# Designing a minibinder for a cyanobacterial nucleotidyl transferase domain

The target is a polymerase nucleotidyl transferase domain-containing protein from Cyanophyceae, and the chain shown may be a single domain of it.

Target sequence: MLNLHGSYSKNINLPFDPIKNFCTKWQVSELALFGSVLRDDFRPDSDIDLLVTFSPDADWSLFDHIQMQQELTTILQRKVDLVSKRAIARSQNQIRRQEILSTAQVIYPTNTYVK

Starting binder, 63 residues: PELTETEKAQIEFTREFKADMKRGFEDHKKEVKRLGPPAPFTDEQLLSKMIEQFIKVFNLIFN

Co-folded model of the target and the binder:
């Protein structure tokens, strides 16, 4: 279980193997939590905001994006709003862009290999 | 009357997104043929999710 931010790292269950399998399937190079899941005002019915970066070879359609959101919703047992880092980079709202990028907490890849 | 740079960008984003929707429906059609019924989404469910995504990303970029 990932420790996201002090005493509130337990806001959601992050099952490692399903998340790893998802990221391998969809060629995800980085997956991170952002938004209310990182804060004290997170409610049991809150959506989970995830920030995704794909490897350069991935070329996913809007249909693929919607499938990814549904798969993550099943994995996390809550509605997921999946946002690409590329979409954030296009935002004209600099304050929001900087807040998301500076506070996001990476959940994949994990620090599982020290050799 | 000339369009602002933001209005030009919004129009272009909307055109890009409409093309993505068309590609997405074609991909869904292929997936339904490959897997057979039941499909992961009805056409109506897929359209609703695409509209939600449009509103989310449009607001992210321009608001």
């Amino acid at each position: 279980m990932l420790n996201l931010h002090g005493s509130y790292s337990k806001n959601i269950n992050l099952p490692f193997d399903p998340i790893k399998n998802f990221c391998t399937k969809w060629q995800v190079s980085e997956l991170a939590l952002f938004g209310s899941v990182l804060r004290d005002d997170f409610r049991p019915d809150s959506d989970i905001d995830l920030l995704v970066t794909f490897s350069p070879d991935a070329d996913w359609s809007l249909f693929d994006h919607i499938q990814m959101q549904q798969e993550l919703t099943t994995i996390l047992q809550r509605k997921v709003d999946l946002v690409s880092k590329r979409a954030i980079a296009r935002s004209q709202n600099q304050i929001r862009r900087q807040e998301i990028l500076s506070t996001a907490q990476v959940i994949y890849p994990t620090n599982t290999y020290v050799k | 009357p000339e369009l602002t740079e933001t209005e030009k960008a919004q129009i272009e984003f909307t055109r890009e997104f409409k093309a993505d929707m068309k590609r997405g429906f074609e991909d869904h059609k292929k997936e339904v043929k490959r897997l057979g019924p039941p499909a992961p989404f009805t056409d109506e469910q897929l359209l609703s999710k695409m509209i939600e995504q449009f509103i989310k990303v449009f607001n992210l970029i321009f608001n």

The site on the target has three parts: a helix bearing hydrophobic L62, F63 and I66, a strand with charged K79 and D81, and a helix-and-loop region from A87 to R96. The binder meets them with two helices and a connecting loop.

All structures here, and the effects of all replacements, are computed rather than measured. Each candidate is made from the current lead, initially the starting binder, and its replacements are kept only if it becomes the new lead.

## The first helix and the binder's C-terminal end

Problem: In the binder's first helix, F13 grazes target R90 and F17 rests against target L62. What does F13→E + F17→M do?

Solution: The candidate is predicted to bind far worse, and no reliable bound arrangement emerges. Losing two aromatic rings probably strips away useful packing surface, though their effects cannot be separated.

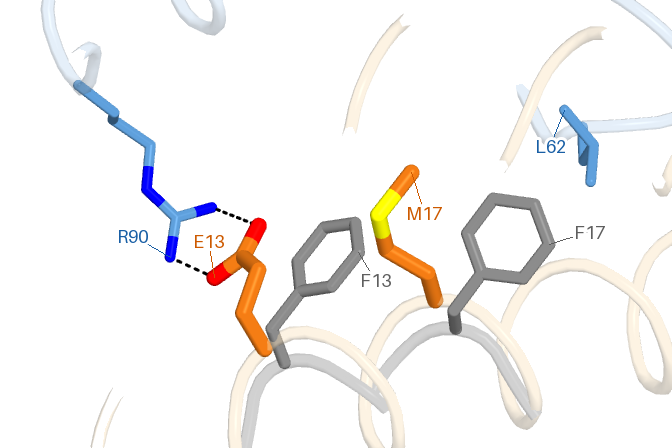
F13→E + F17→M near target L62 and R90, with old side chains gray, new ones orange and target residues blue. Dashes in these pictures mark polar contacts in a single prediction; the text counts only contacts that most of the models share.

Problem: Binder E16 forms a salt bridge with target R90. L60, in the second helix, nestles against target A87 and I88, while its backbone hydrogen-bonds to S91 and R96. How does E16→D + L60→G fare?

Solution: Predicted binding is worse. The shorter D16 loses the bridge, G60 keeps only the bond to S91, and binder N59 loses its backbone bond to target R96. Leucine may steady this end of the helix, but the missing bridge could also matter.

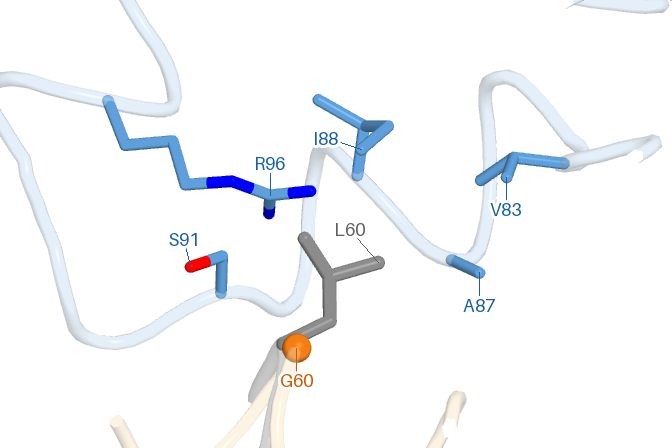
L60→G among target V83, A87, I88, S91 and R96.

Problem: Binder M21 brushes target L62, E52 pairs with target K79, and the backbone of terminal N63 bonds to target N93. What follows from M21→I + E52→Q + N63→T?

Solution: It is predicted to bind about as well. I21 and Q52 make no lasting contact, T63 retains the backbone bond, and binder L60 now also touches target R96. The K79 salt bridge appears dispensable.

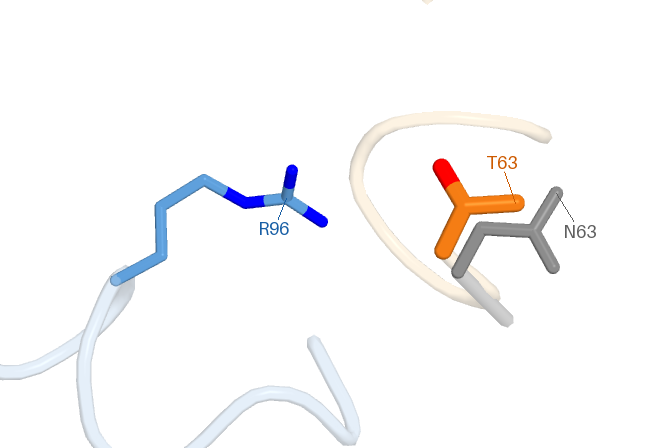
N63→T beside target R96.

Problem: Consider M21→G + P40→L + L60→A. Binder M21 skims target L62, loop residue P40 has no regular partner, and L60 lies against target A87 and I88. What happens?

Solution: This one is predicted to bind far worse and cannot be placed confidently. Both candidates that shrink L60 suffer, suggesting its bulk matters, although glycine may also destabilize the first helix.

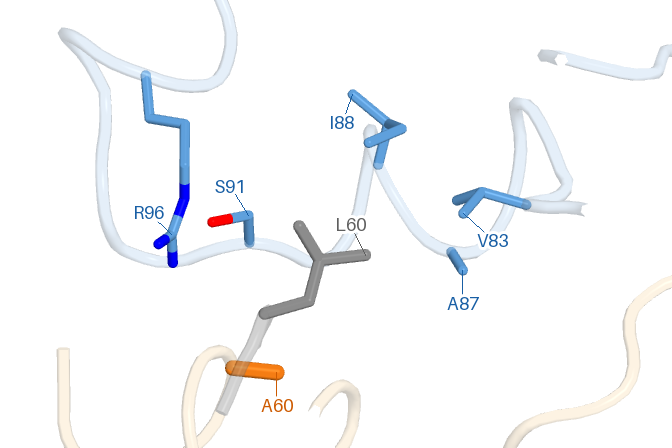
L60→A overlaid on the earlier design's pose, with target V83, A87, I88, S91 and R96.

## Around target F63 and the edges of the site

Problem: D27, in the binder's first helix, hydrogen-bonds to target S61, touches F63 and sits near D64. What should we expect of D27→Q?

Solution: The candidate is predicted to bind better and becomes the current lead. Q27 keeps both contacts and adds a hydrogen bond to target D64, while binder P40 gains contact with F63. The likely reason is that a neutral amide turns repulsion between two acids into a favorable pairing.

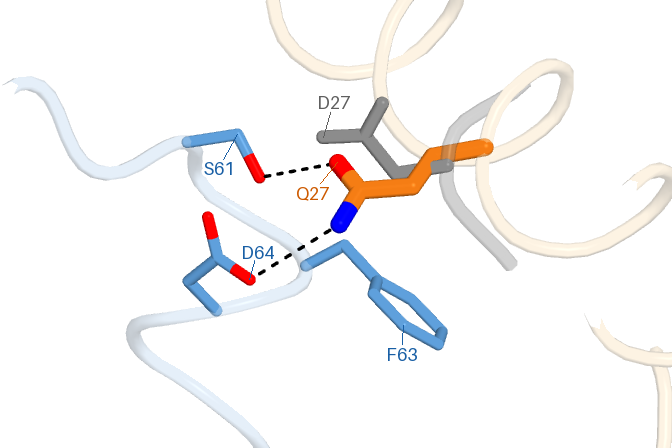
D27→Q with target S61, F63 and D64.

Problem: Binder E52 bridges to target K79, and N63 now only grazes target N93 and R96. Does E52→D + N63→Q change anything?

Solution: Predicted binding holds level. D52 loses the bridge, and Q63 remains as loosely engaged as its predecessor. Again the K79 pairing seems to contribute little, perhaps because water competes well for these charges.

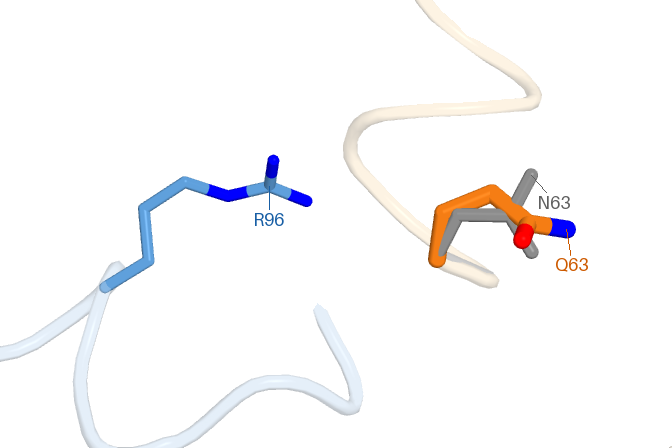
N63→Q beside target R96.

Problem: Binder loop residue F41 contacts target I66 and Q67, second-helix K49 leans on I66, and N63 skims target N93 and R96. How about F41→Y + K49→L + N63→L?

Solution: It is predicted to bind much like the current lead. Y41 adds contact with target F63 and a hydrogen bond to Q67, while both leucines keep the earlier contacts. Extra contacts need not bring a gain.

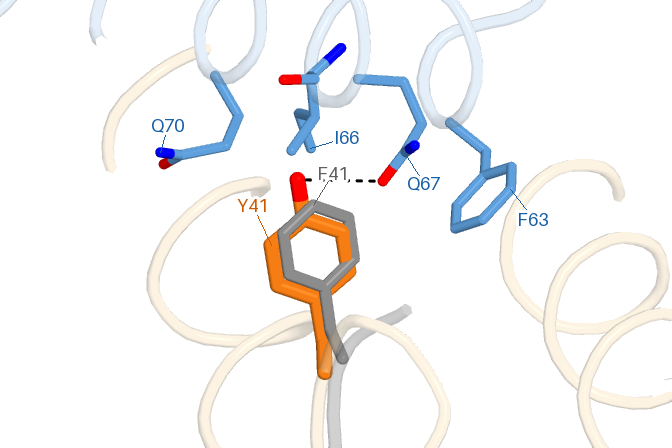
F41→Y with target F63, I66, Q67 and Q70.

Problem: A9, early in the binder's first helix, has no steady partner. What does A9→E bring?

Solution: Predicted binding is essentially unchanged. E9 hydrogen-bonds to target Q92, but that bond may merely repay the cost of displacing water.

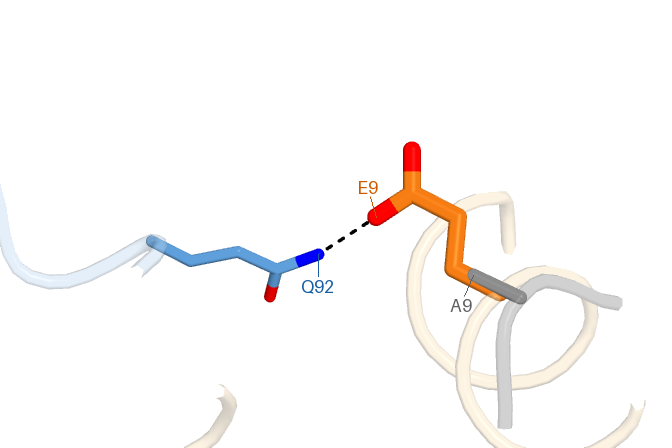
A9→E beside target Q92.

Problem: Binder T6 brushes target Q92. Binder I61 lies against target R90 and S91 and shares a backbone-to-backbone hydrogen bond with Q92. Where does T6→K + I61→Q land?

Solution: The candidate is predicted to bind about equally well. K6 still brushes Q92, and Q61 keeps the R90 contact and backbone bond, while binder N63 regains its bond to target N93. Position 61 seems to work mainly through its backbone.

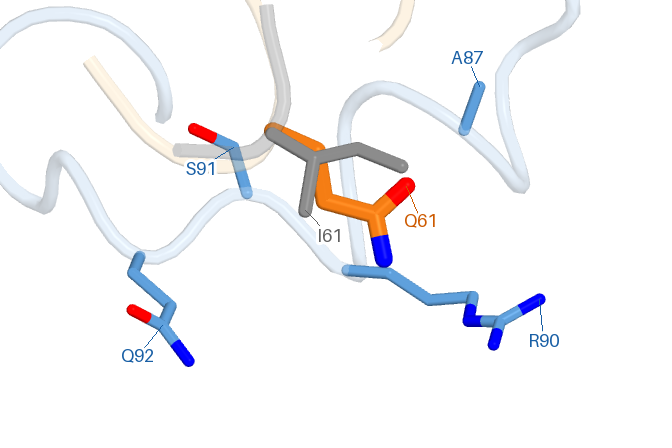
I61→Q with target A87, R90, S91 and Q92.

## Facing the target's hydrophobic helix

Problem: Binder D20 touches target L62 and hydrogen-bonds to its backbone, while L46, in the second helix, meets target F63. What comes of D20→E + L46→I?

Solution: It is predicted to bind better, so both replacements join Q27 in the current lead. I46 reaches target I66 as well as F63. E20 only grazes L62, and binder P40 loses its packing against F63. Isoleucine's shape may suit this hydrophobic surface, but neither replacement is tested alone.

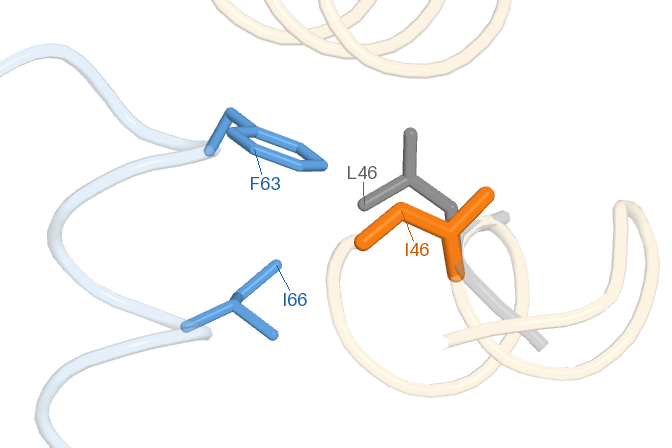
L46→I with target F63 and I66.

Problem: V32, in the binder's first helix, makes no regular contact with the target. Does V32→K matter?

Solution: No real change in binding is predicted. K32 finds no partner either, so the position probably lies outside the interface.

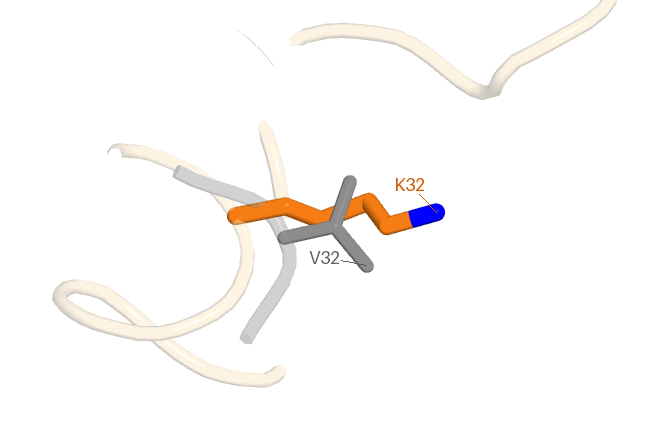
V32→K, with no target residue close enough to draw.

Problem: Binder T6 skims target Q92, Q27 bonds to target S61 and D64, and both Q27 and H28 touch target F63. What is the effect of T6→E + Q27→K + H28→L?

Solution: This candidate is predicted to bind far worse. K27 trades the two hydrogen bonds for a salt bridge with D64. Both K27 and L28 touch F63, E6 still skims Q92, and binder P40 and M50 gain contacts with target Q70 and F63, respectively. Losing glutamine's bonds may be costly, but the contacts do not readily explain so large a drop.

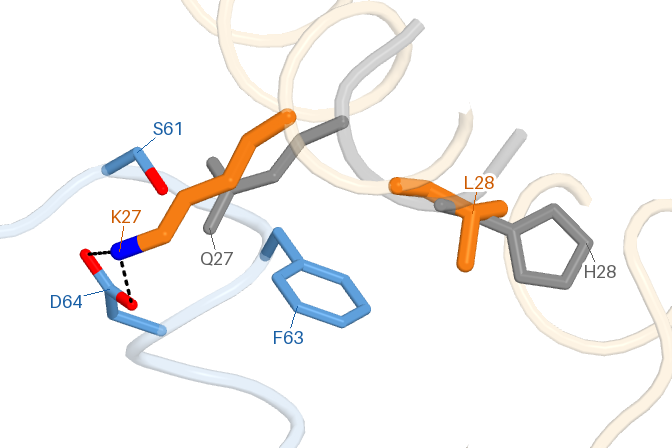
Q27→K + H28→L with target S61, F63 and D64.

Problem: Binder F41 now spans target F63, I66 and Q70, and binder F62 rests on target Q92. How does F41→M + F62→L compare?

Solution: The prediction is for worse binding. M41 only brushes I66, and the new leucine only brushes Q92. Elsewhere, binder Q53 bonds to the backbone of target L82, L60 shifts from target A87 to V83, and I61 picks up A87. These adjustments apparently cannot replace two broad aromatic surfaces.

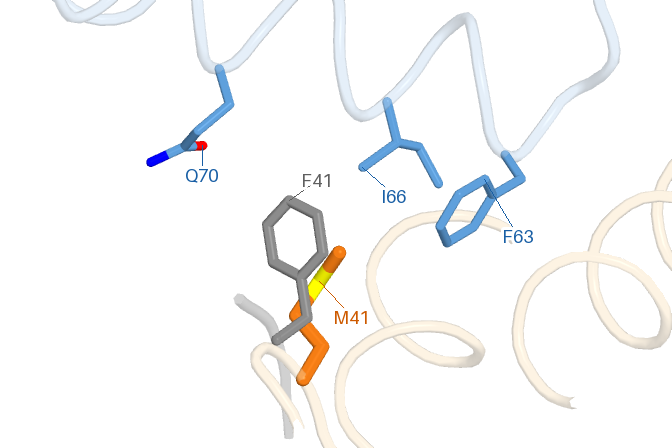
F41→M with target F63, I66 and Q70.

Problem: In the current lead, A9 lightly touches target Q92 and K49 lies along target I66. What about A9→S + K49→V?

Solution: It is predicted to bind far worse. S9 and V49 keep those contacts, yet binder F41 and I46 both lose I66. Since position 9 tolerates glutamate and position 49 leucine, suspicion falls on valine, which is short and less suited to helices, though serine may contribute.

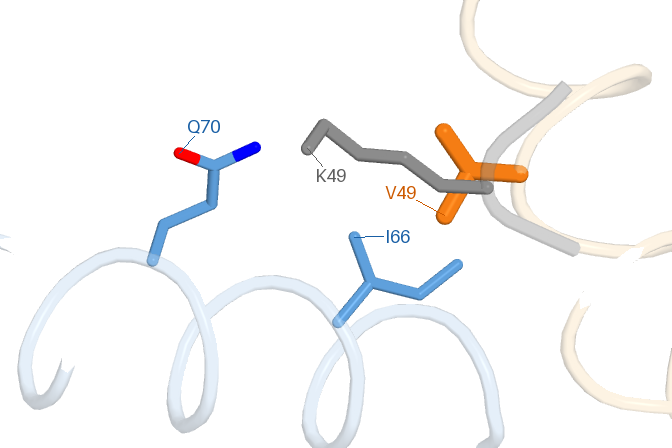
K49→V with target I66 and Q70.

Problem: Binder M21 now sits against target L62. What does M21→Y do?

Solution: The candidate is predicted to bind worse, with Y21 scarcely reaching L62. Isoleucine is tolerated here in an earlier candidate without steady contact, so the trouble is more likely fitting a large, rigid ring than losing the contact itself.

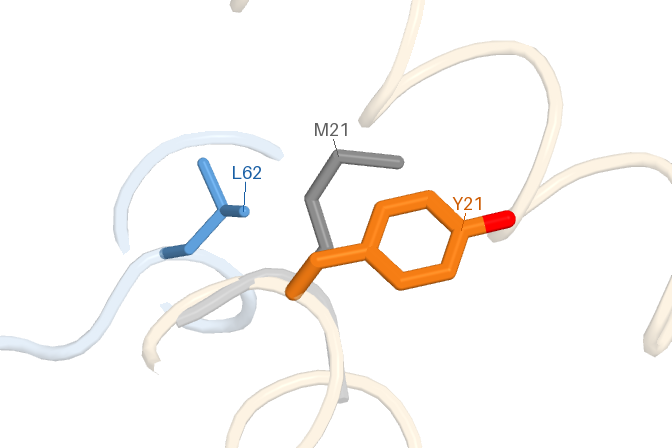
M21→Y beside target L62.

## The charged strand and the loops

Problem: Binder F17 presses on target L62, E20 grazes it, and second-helix K56 forms a salt bridge with target D81. What results from F17→E + E20→F + K56→E?

Solution: Predicted binding is far worse, with no dependable placement on the target. Putting one acid against hydrophobic L62 and another beside acidic D81 is plausibly to blame, though the individual effects are unknown.

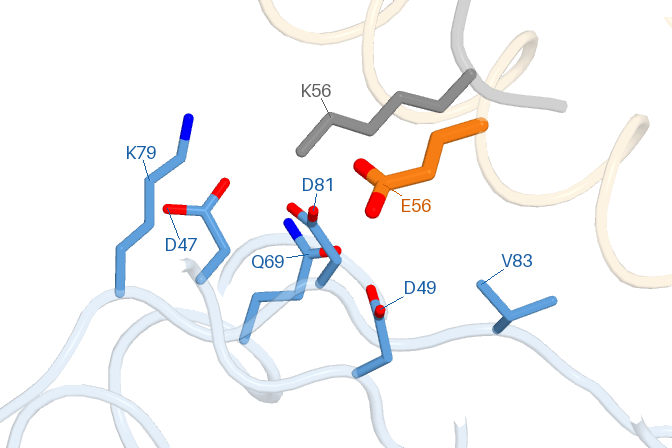
K56→E overlaid on the earlier design's pose, with target residues including D47, D49, K79 and D81.

Problem: Binder loop residue P38 has no steady contact, K49 lies on target I66, and I61 touches target R90 while bonding to the backbone of Q92. How does P38→K + K49→L + I61→T fare?

Solution: It is predicted to bind better and takes over as the current lead. K38 has no partner, L49 stays on I66, and T61 keeps the backbone bond without the R90 contact. Leucine may suit the hydrophobic surface, but the earlier candidate containing it shows no gain, so the contacts leave this improvement unexplained.

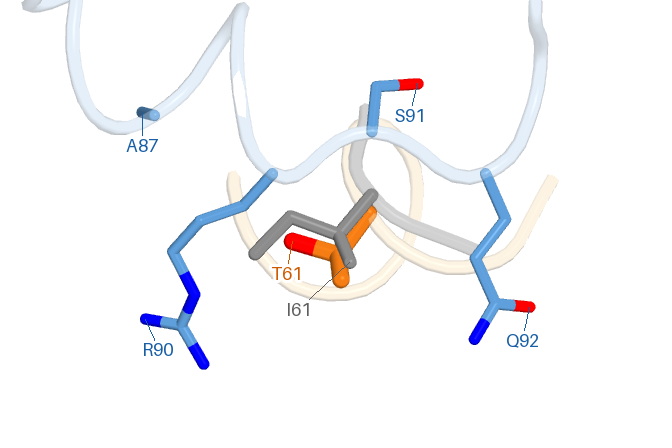
I61→T with target A87, R90, S91 and Q92.

Problem: Binder P40 just brushes target F63, and binder F62 lies against target Q92. What follows from P40→Y + F62→I?

Solution: This candidate is predicted to bind far worse. Y40 reaches target Q67, but I62 has no steady contact. Both candidates that remove binder F62 suffer, suggesting the ring matters, although losing proline could also reshape the loop.

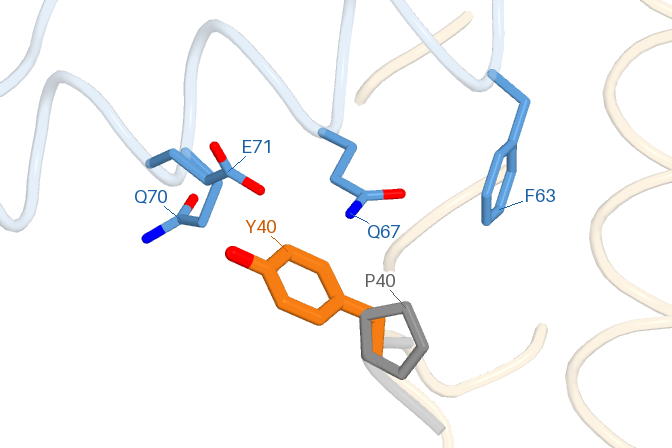
P40→Y with target F63, Q67, Q70 and E71.

## The whole interface

The best design overall carries D20→E + D27→Q + P38→K + L46→I + K49→L + I61→T and is predicted to bind far better than the starting binder.

Final sequence: PELTETEKAQIEFTREFKAEMKRGFEQHKKEVKRLGPKAPFTDEQILSLMIEQFIKVFNLTFN

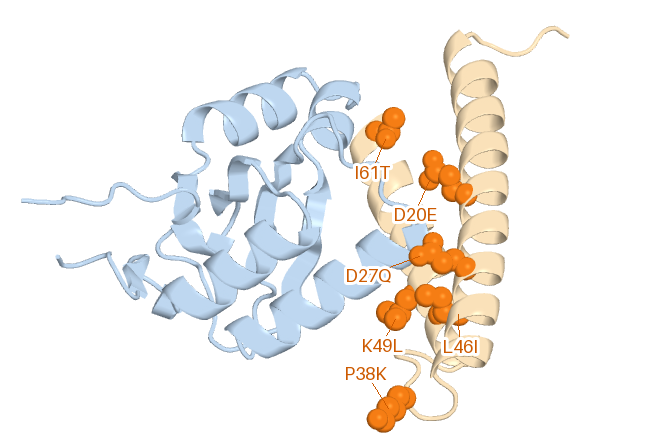
The final complex, with the target pale blue, the binder pale orange and side chains that differ from the start as orange spheres.

The predictions favor a hydrophobic cover for the target's helix: binder F17, M21 and M50 over target L62, F41 and I46 over target F63 and I66, and L49 on I66. Alongside it they favor a neutral amide at binder position 27, bonding to target S61 and D64, the only gain traced to a single replacement. Binder Q53 bonds to target H65, and positive K56 complements target D81.

At the other end of the site, they favor a bulky aliphatic residue at binder position 60 against target A87 and I88, with aromatic F13 and F62 on target R90 and Q92. Binder positions 61 and 63 bond through their backbones and accept varied side chains, and the salt bridge from position 52 appears optional.

The predictions argue against tyrosine at binder position 21. With less certainty, because the replacements come in groups, they also argue against shrinking L60, removing the interface's aromatic rings, or placing lysine at 27, valine at 49, or acids at 17 and 56.